The binder covered a surface of a bacterial Fic family protein made up of helices, short strands and their connecting loops, with hydrophobic patches lying beside charged side chains.

Target: MTFPVSEQVTEQVKKLVKVLDKEMDRQEIQNKLGLSHRENFRSNYLKPALNVGFVEMTIPDKPNSSLQKYRLTILGKQLKGKL

Starting antibody Fv: VH: QVQLVQSGAEVKKPGSSVKVSCKASGGSSINPVVSWVRQAPGQGLEWMGWIILIVGTTNYAQKFQGRVIITADESSNTAYMELNSLKSEDTAVYYCAKGDFGYDQRYRQYSAGGFDIWGQGTMVTVSS VL: DIVLTQTPLSLPVSLGDQASISCRSSQSLLQPGGPDNLHWYLQKPGQSPKLLIYKASNRASGVPDRFSGSGSGTDFTLKISRVEAEDLGVYFCSQSKLFSPITFGAGTKLELK

The predicted pose of the binder on its target:
Amino acid sequence: MTFPVSEQVTEQVKKLVKVLDKEMDRQEIQNKLGLSHRENFRSNYLKPALNVGFVEMTIPDKPNSSLQKYRLTILGKQLKGKL
Amino acid sequence: QVQLVQSGAEVKKPGSSVKVSCKASGGSSINPVVSWVRQAPGQGLEWMGWIILIVGTTNYAQKFQGRVIITADESSNTAYMELNSLKSEDTAVYYCAKGDFGYDQRYRQYSAGGFDIWGQGTMVTVSS
Amino acid sequence: DIVLTQTPLSLPVSLGDQASISCRSSQSLLQPGGPDNLHWYLQKPGQSPKLLIYKASNRASGVPDRFSGSGSGTDFTLKISRVEAEDLGVYFCSQSKLFSPITFGAGTKLELK
Repeated sequence: MTFPVSEQVTEQVKKLVKVLDKEMDRQEIQNKLGLSHRENFRSNYLKPALNVGFVEMTIPDKPNSSLQKYRLTILGKQLKGKL
Repeated sequence: QVQLVQSGAEVKKPGSSVKVSCKASGGSSINPVVSWVRQAPGQGLEWMGWIILIVGTTNYAQKFQGRVIITADESSNTAYMELNSLKSEDTAVYYCAKGDFGYDQRYRQYSAGGFDIWGQGTMVTVSS
Repeated sequence: DIVLTQTPLSLPVSLGDQASISCRSSQSLLQPGGPDNLHWYLQKPGQSPKLLIYKASNRASGVPDRFSGSGSGTDFTLKISRVEAEDLGVYFCSQSKLFSPITFGAGTKLELK
């Protein structure tokens, strides 16, 4: 068994998965994580969680929508249950 | 430096089962998506299914649905492929492989193609 | 299932020749906003397959630049600009289009004349 180099389940992704409940917008998640820097949140928490498929957008066709929210995927819920 | 090391060759009788292991070495404990691919002697490559190791979610090729069971032991970084009700047509080299893993947000679907690391292969011979 | 048809099935060459291998898909592999999930592998005798090209045109790590992939939709091509002895073996294309099981072409054997 190998682990893909691009496959990342970091401590940051785990923290995001732990705090994400129902549907939350970016600001709610960032606040709940206690993070003040948007770029750090986007680059190290949100984008990796979206890419590995533990988190999904509610409006994926419009990624920059002001109405965008985020929720756990089925796999994200399974990961949360193991944390 | 990440390697996939598979269990040794097996000779099985028709109707029996085989379980092939695939252990990751030299890598992170972060779990990959692992596929199983087989190759009958002198033949091409045939995808059997994949598993997302950390959650145990599987996806099987229709041909093998009901006969194949892909599992994982995260604590030992090992994936397993069990093939039941073996027939002579199941004689093949069985590979584990890993590839680029991603989630398409628009289609809400995982992908696991482009296998950049392969195990050494496990020959399974099914004969009377 | 998506059928991948490779031509030719056997390709005799002399060292230094240019070689070209075709892979045709029974369904379009186009994806909105992303590259086609069409990959190329080389399998040398007695060895596991080795990834050469992923997502139609990207060379995998350590693959010489004499290998190139091109194409989109249903028609894909692998080219070797100058064949070397180490390039001999069987070439497979593979697709990983979303919502479809992964499939492989039947292979093209690159061999000396």

Nothing was measured here, as every structure and outcome came from computational prediction. H: and L: mark the binder's heavy and light chains, numbered sequentially, and unprefixed residues are the target's. The starting Fv was the initial working design.

The first mutant combined H:G27→Y and H:I30→L in CDR-H1 with H:Y103→R in CDR-H3. The glycine had grazed F3 and the isoleucine had touched Q8. The tyrosine had packed on G53 and T73 and hydrogen-bonded to E56 and, backbone to backbone, N51. Predicted affinity decreased. In a shifted pose, H:Y27 reached P4 and H:L30 met T10, V13, V52 and F54. H:R103 formed a salt bridge with E56 but lost T73, so charge pairing may have been a poor substitute for the ring.

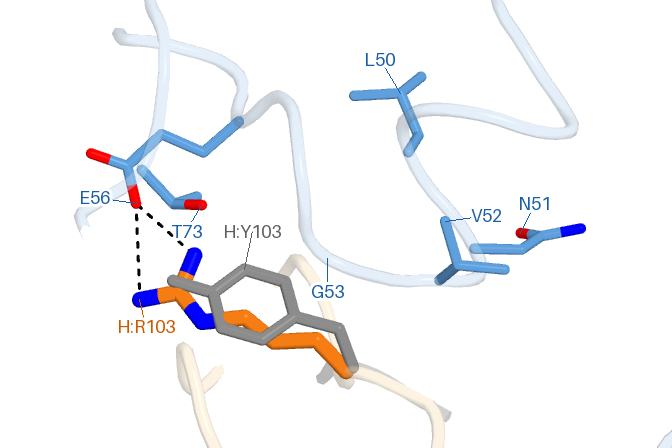
H:Y103→R near N51, G53, E56 and T73, with the old side chain gray, the new one orange and the target blue. Only one of the repeated predictions is pictured each time, with dashes for its possible hydrogen bonds; a bond that most other predictions lack is treated as absent in the text.

Next, in CDR-H3, came H:G99→R, where there had been no lasting contact, and H:Y110→P, whose tyrosine had packed on G53 and L75 and bonded to the G53 backbone. The pair was predicted to be very harmful, and no reliable pose emerged. Losing a flexible glycine or adding a rigid proline could have distorted the loop.

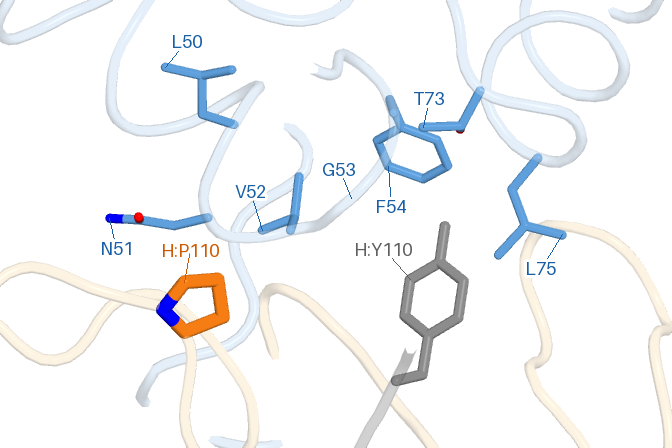
H:Y110→P near G53, T73 and L75, overlaid on the earlier pose.

H:I30→L alone replaced the side chain touching Q8. It was predicted to be harmless but was not kept. The pose moved, the leucine found no steady partner, and H:I54 left F54. The first mutant's loss therefore probably involved its other edits.

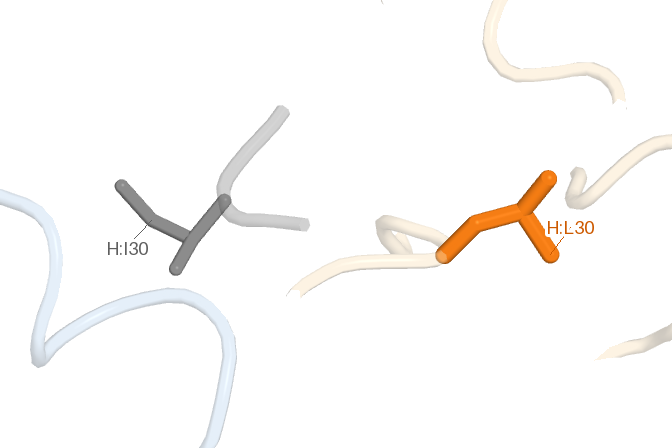
H:I30→L, with the old binder overlaid on the new pose and no target residue close enough to draw.

H:F101→N, H:R106→H and H:Y110→H altered the residues packing on V52, pairing with D61 and lying against G53 and L75, respectively. Predicted affinity decreased sharply. The binder could not be placed with confidence, perhaps because hydrophobic surface and a positive charge were given up together.

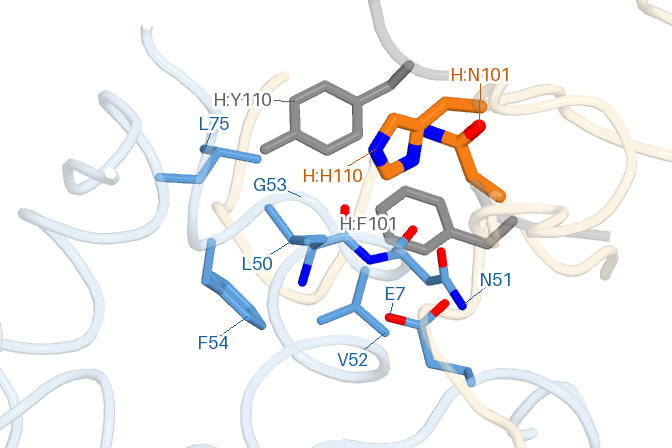
H:Y110→H and H:F101→N near V52, G53 and L75, overlaid on the earlier pose.

Another mutant paired H:I30→L, at the Q8 contact, with H:V55→L in CDR-H2, where valine had rested on Q78 and L79. Predicted affinity stayed about level, and the working design stood. The longer H:L55 also reached L75, but the pose shifted and H:I54 again left F54, possibly offsetting that gain.

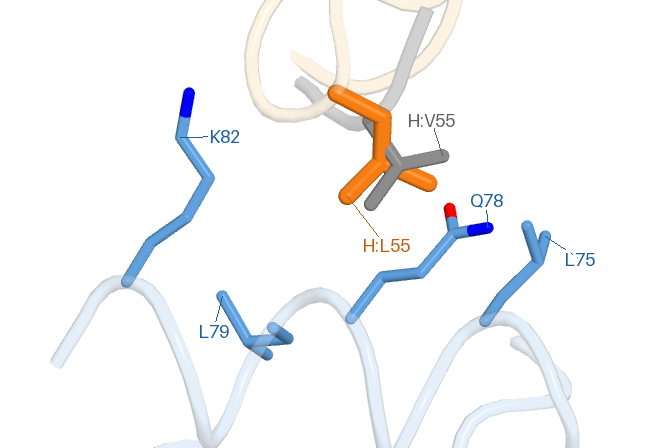
H:V55→L beside L75, Q78, L79 and K82.

H:G99→W and H:Y110→I revisited the noncontacting glycine and the tyrosine on G53 and L75. These were predicted to be strongly harmful, leaving the pose uncertain. Isoleucine cannot make the hydroxyl's hydrogen bond, and tryptophan may have crowded the loop.

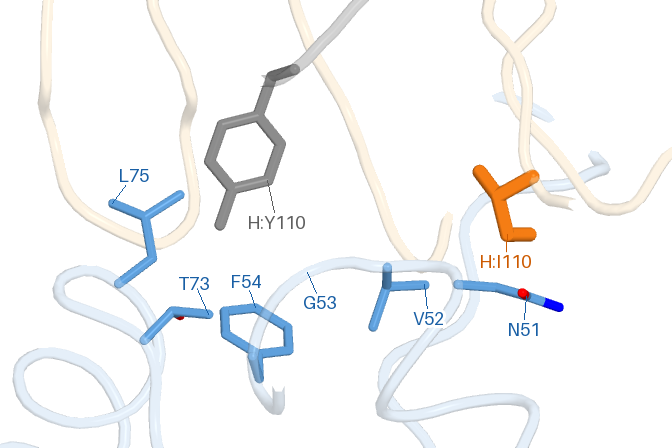
H:Y110→I near G53, T73 and L75, overlaid on the earlier pose.

H:I54→N changed a CDR-H2 residue that had packed on V9 and F54, with a backbone bond to K82. With it came H:D100→N, at a CDR-H3 position without steady contacts. A large decrease in affinity was predicted, with no dependable pose. A polar amide plausibly suited that hydrophobic patch poorly.

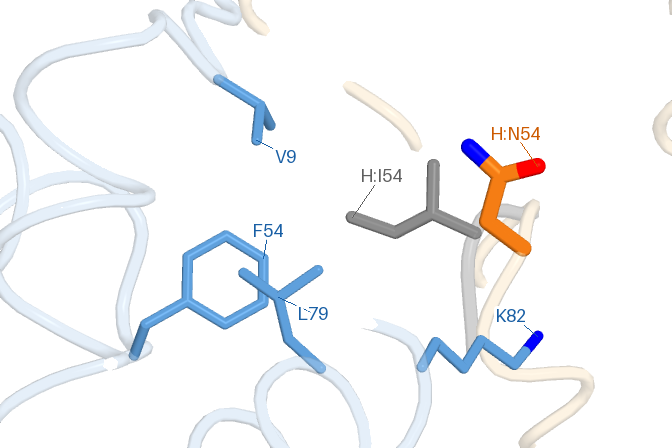
H:I54→N near V9, F54, L79 and K82, overlaid on the earlier pose.

H:K98→T, H:Y103→T and H:Y110→F replaced a lysine resting on F3 and both tyrosines around G53. Predicted affinity decreased greatly. In the shifted pose, H:T98 touched M1 and H:T103 bonded only to the L50 backbone. H:F110 packed on G53, T73, I74 and L75 but had no hydroxyl to offer, while H:Q105 lost its bonds to L50 and V55. The extra packing apparently could not make up for the lost hydrogen bonds.

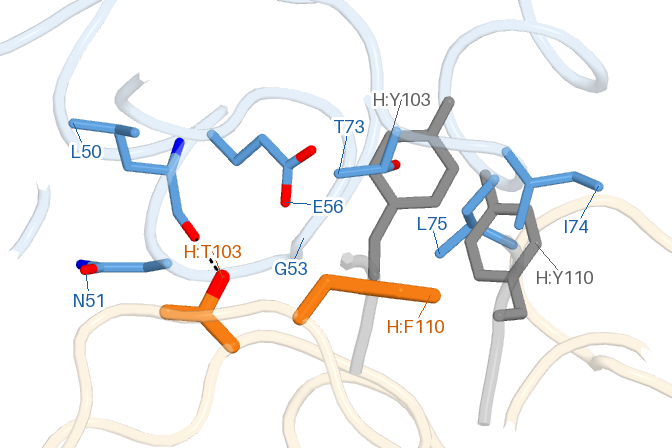
H:Y110→F and H:Y103→T near L50, G53, T73 and L75, with the old binder overlaid on the new pose.

H:I30→T and H:I54→E changed the contacts with Q8 and with V9 and F54, while H:R108→N replaced an arginine bound to E56 and the M57 backbone. The set was predicted to be very harmful and gave no trustworthy pose. Placing a charge against a hydrophobic patch and removing a salt bridge were both plausible causes.

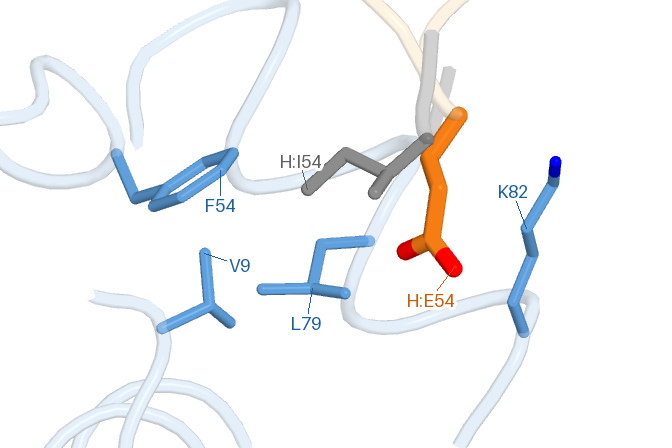
H:I54→E near V9, F54, L79 and K82, overlaid on the earlier pose.

H:S29→L, at a CDR-H1 site without steady contacts, accompanied H:Q105→S, whose glutamine had hydrogen-bonded to the backbones of L50, V55 and M57. Predicted affinity decreased steeply, and the placement became unreliable. Serine was probably too short to span those backbone groups, though the leucine may have contributed.

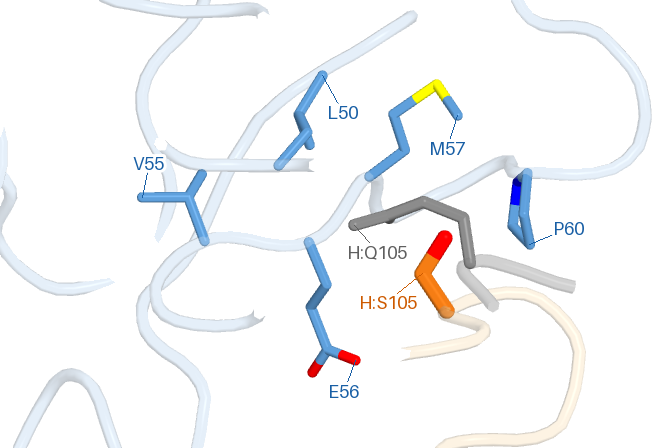
H:Q105→S near L50, V55, E56 and M57.

H:S29→V and H:D100→Q, both at noncontacting sites, joined H:Y103→H at the tyrosine spanning N51, G53, E56 and T73. This too was predicted to be very harmful, with no convincing pose. The shorter histidine may have fallen short of E56.

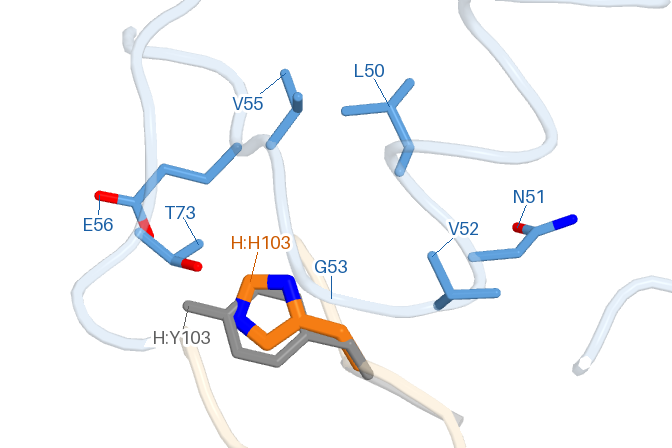
H:Y103→H near N51, G53, E56 and T73.

H:S29→L returned with H:K98→R, at the F3 contact, and H:Y103→V, at that same tyrosine. The predicted decrease in affinity was again large and the pose unresolved. Valine lacks both ring and hydroxyl, but every mutant with a hydrophobic H:29 had also fared badly, so the cause remained ambiguous.

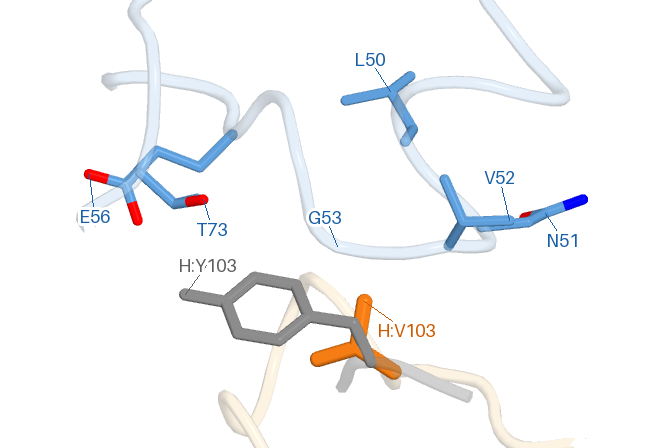
H:Y103→V near N51, G53, E56 and T73.

H:I30→L and H:V55→L, at the contacts with Q8 and with Q78 and L79, were then combined with L:P35→G in CDR-L1, where proline had made no steady contact. Predicted affinity increased, and all three edits entered the working design. In a shifted pose, H:L55 packed on L75, Q78 and L79 and made a backbone bond to K82, while H:N31 reached V9 and H:P32 reached V52. Neither H:L30 nor L:G35 held the target. Since the two leucines alone had been neutral, the glycine apparently made the difference, perhaps through loop flexibility.

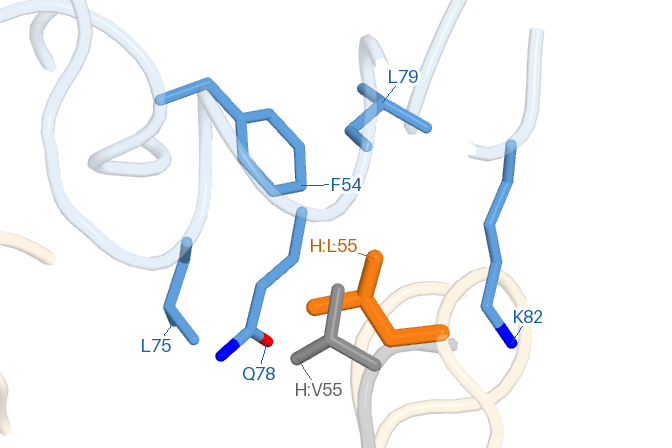
H:V55→L beside L75, Q78, L79 and K82.

H:F101→V shrank a side chain that by then lay on V52 and L75, and L:K97→R changed a noncontacting CDR-L3 residue. The pair was predicted to be helpful and was carried forward. H:V101 made a backbone bond to Q8, H:D100 packed on Q8, and L:F99 reached L75, though L:R97 stayed off the target. Removing the ring may have let its neighbors settle closer, but neither edit was tested alone.

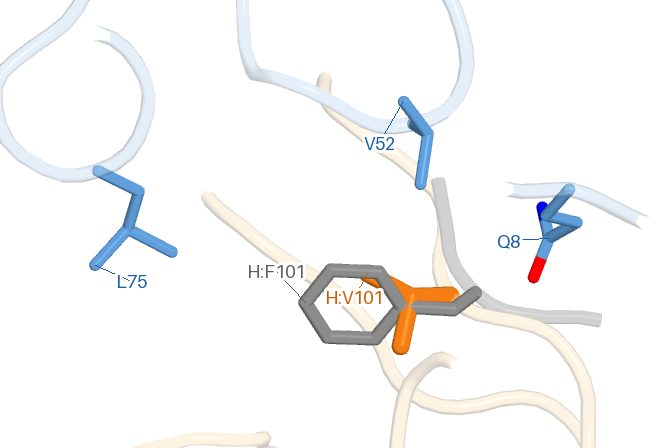
H:F101→V near Q8, V52 and L75.

H:R108→Q replaced the arginine that paired with E56 and bonded to the M57 backbone, close to the like-charged R71. Predicted affinity decreased, so the arginine stayed. Glutamine kept the M57 bond, but the salt bridge disappeared and the pose shifted, breaking contacts with E7 and Q8. Attraction to E56 seemingly outweighed any repulsion from R71.

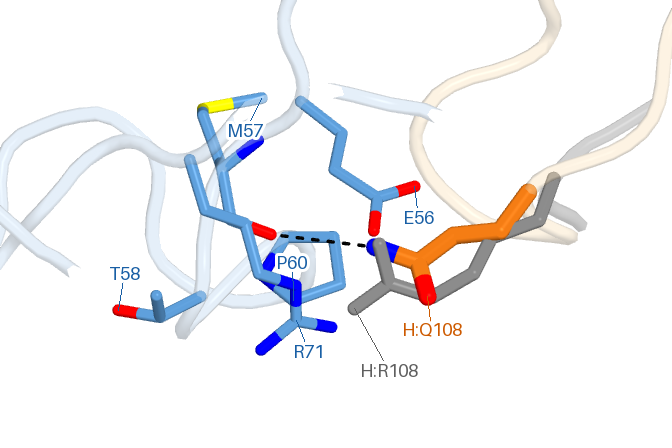
H:R108→Q near E56, M57 and R71.

H:D100→E lengthened the acidic side chain resting on Q8. Predicted affinity increased, and the edit was kept. H:E100 packed on V52, H:L30 reached T10 and V13, and H:S28 bonded to S6, while other CDR-H1 contacts with E7, Q8 and V9 were lost. With the charge unchanged, the extra reach probably allowed a better seating.

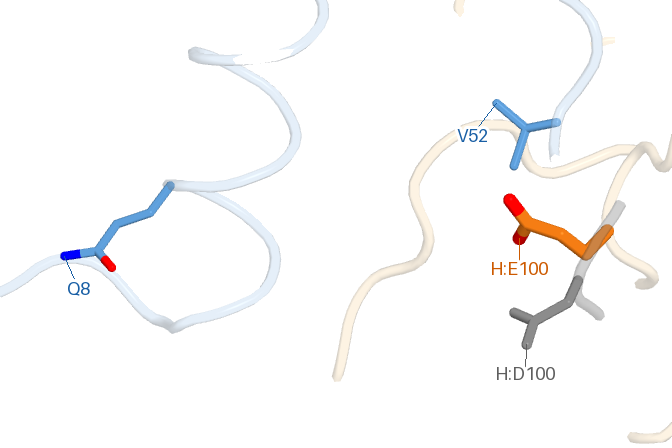
H:D100→E near Q8 and V52.

That mutant was the best overall, carrying H:I30→L, H:V55→L, H:D100→E, H:F101→V, L:P35→G and L:K97→R. It had a confidently modelled interface and far higher predicted affinity than the start.

Final design: VH: QVQLVQSGAEVKKPGSSVKVSCKASGGSSLNPVVSWVRQAPGQGLEWMGWIILILGTTNYAQKFQGRVIITADESSNTAYMELNSLKSEDTAVYYCAKGEVGYDQRYRQYSAGGFDIWGQGTMVTVSS VL: DIVLTQTPLSLPVSLGDQASISCRSSQSLLQPGGGDNLHWYLQKPGQSPKLLIYKASNRASGVPDRFSGSGSGTDFTLKISRVEAEDLGVYFCSQSRLFSPITFGAGTKLELK

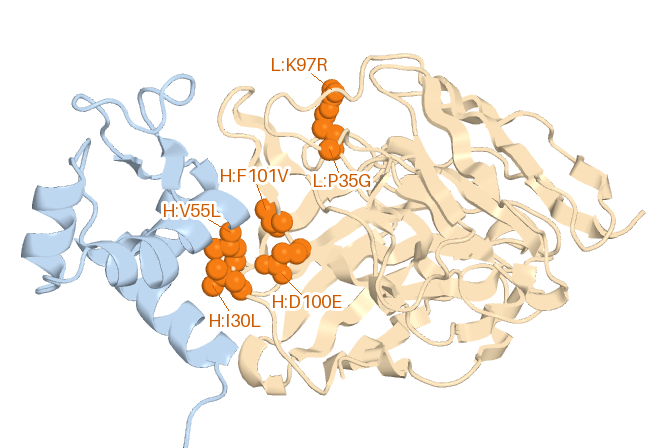
The final complex, with the target pale blue, the binder pale orange and the changed side chains as orange spheres.

For this target, the predictions favored a CDR-H3 rich in hydrogen bonds along the stretch from L50 to D61. That meant tyrosines at H:103 and H:110 around G53, glutamine at H:105 against the exposed backbone, and arginines at H:108 for E56 and H:106 for D61. Of these, only H:108 was tested alone. Aliphatic side chains suited the hydrophobic patches, with H:L30 on T10, V13 and V52, H:I54 on F54, and H:I52 and H:L55 on L75. Glutamate was preferred to aspartate at H:100, and glycine helped at L:35 alongside the two leucines.

The predictions disfavored removing the charge at H:108. With less certainty, since these edits came in groups, they also argued against replacing either tyrosine, shortening H:105, making H:54 polar, or adding bulk at H:29 or H:99.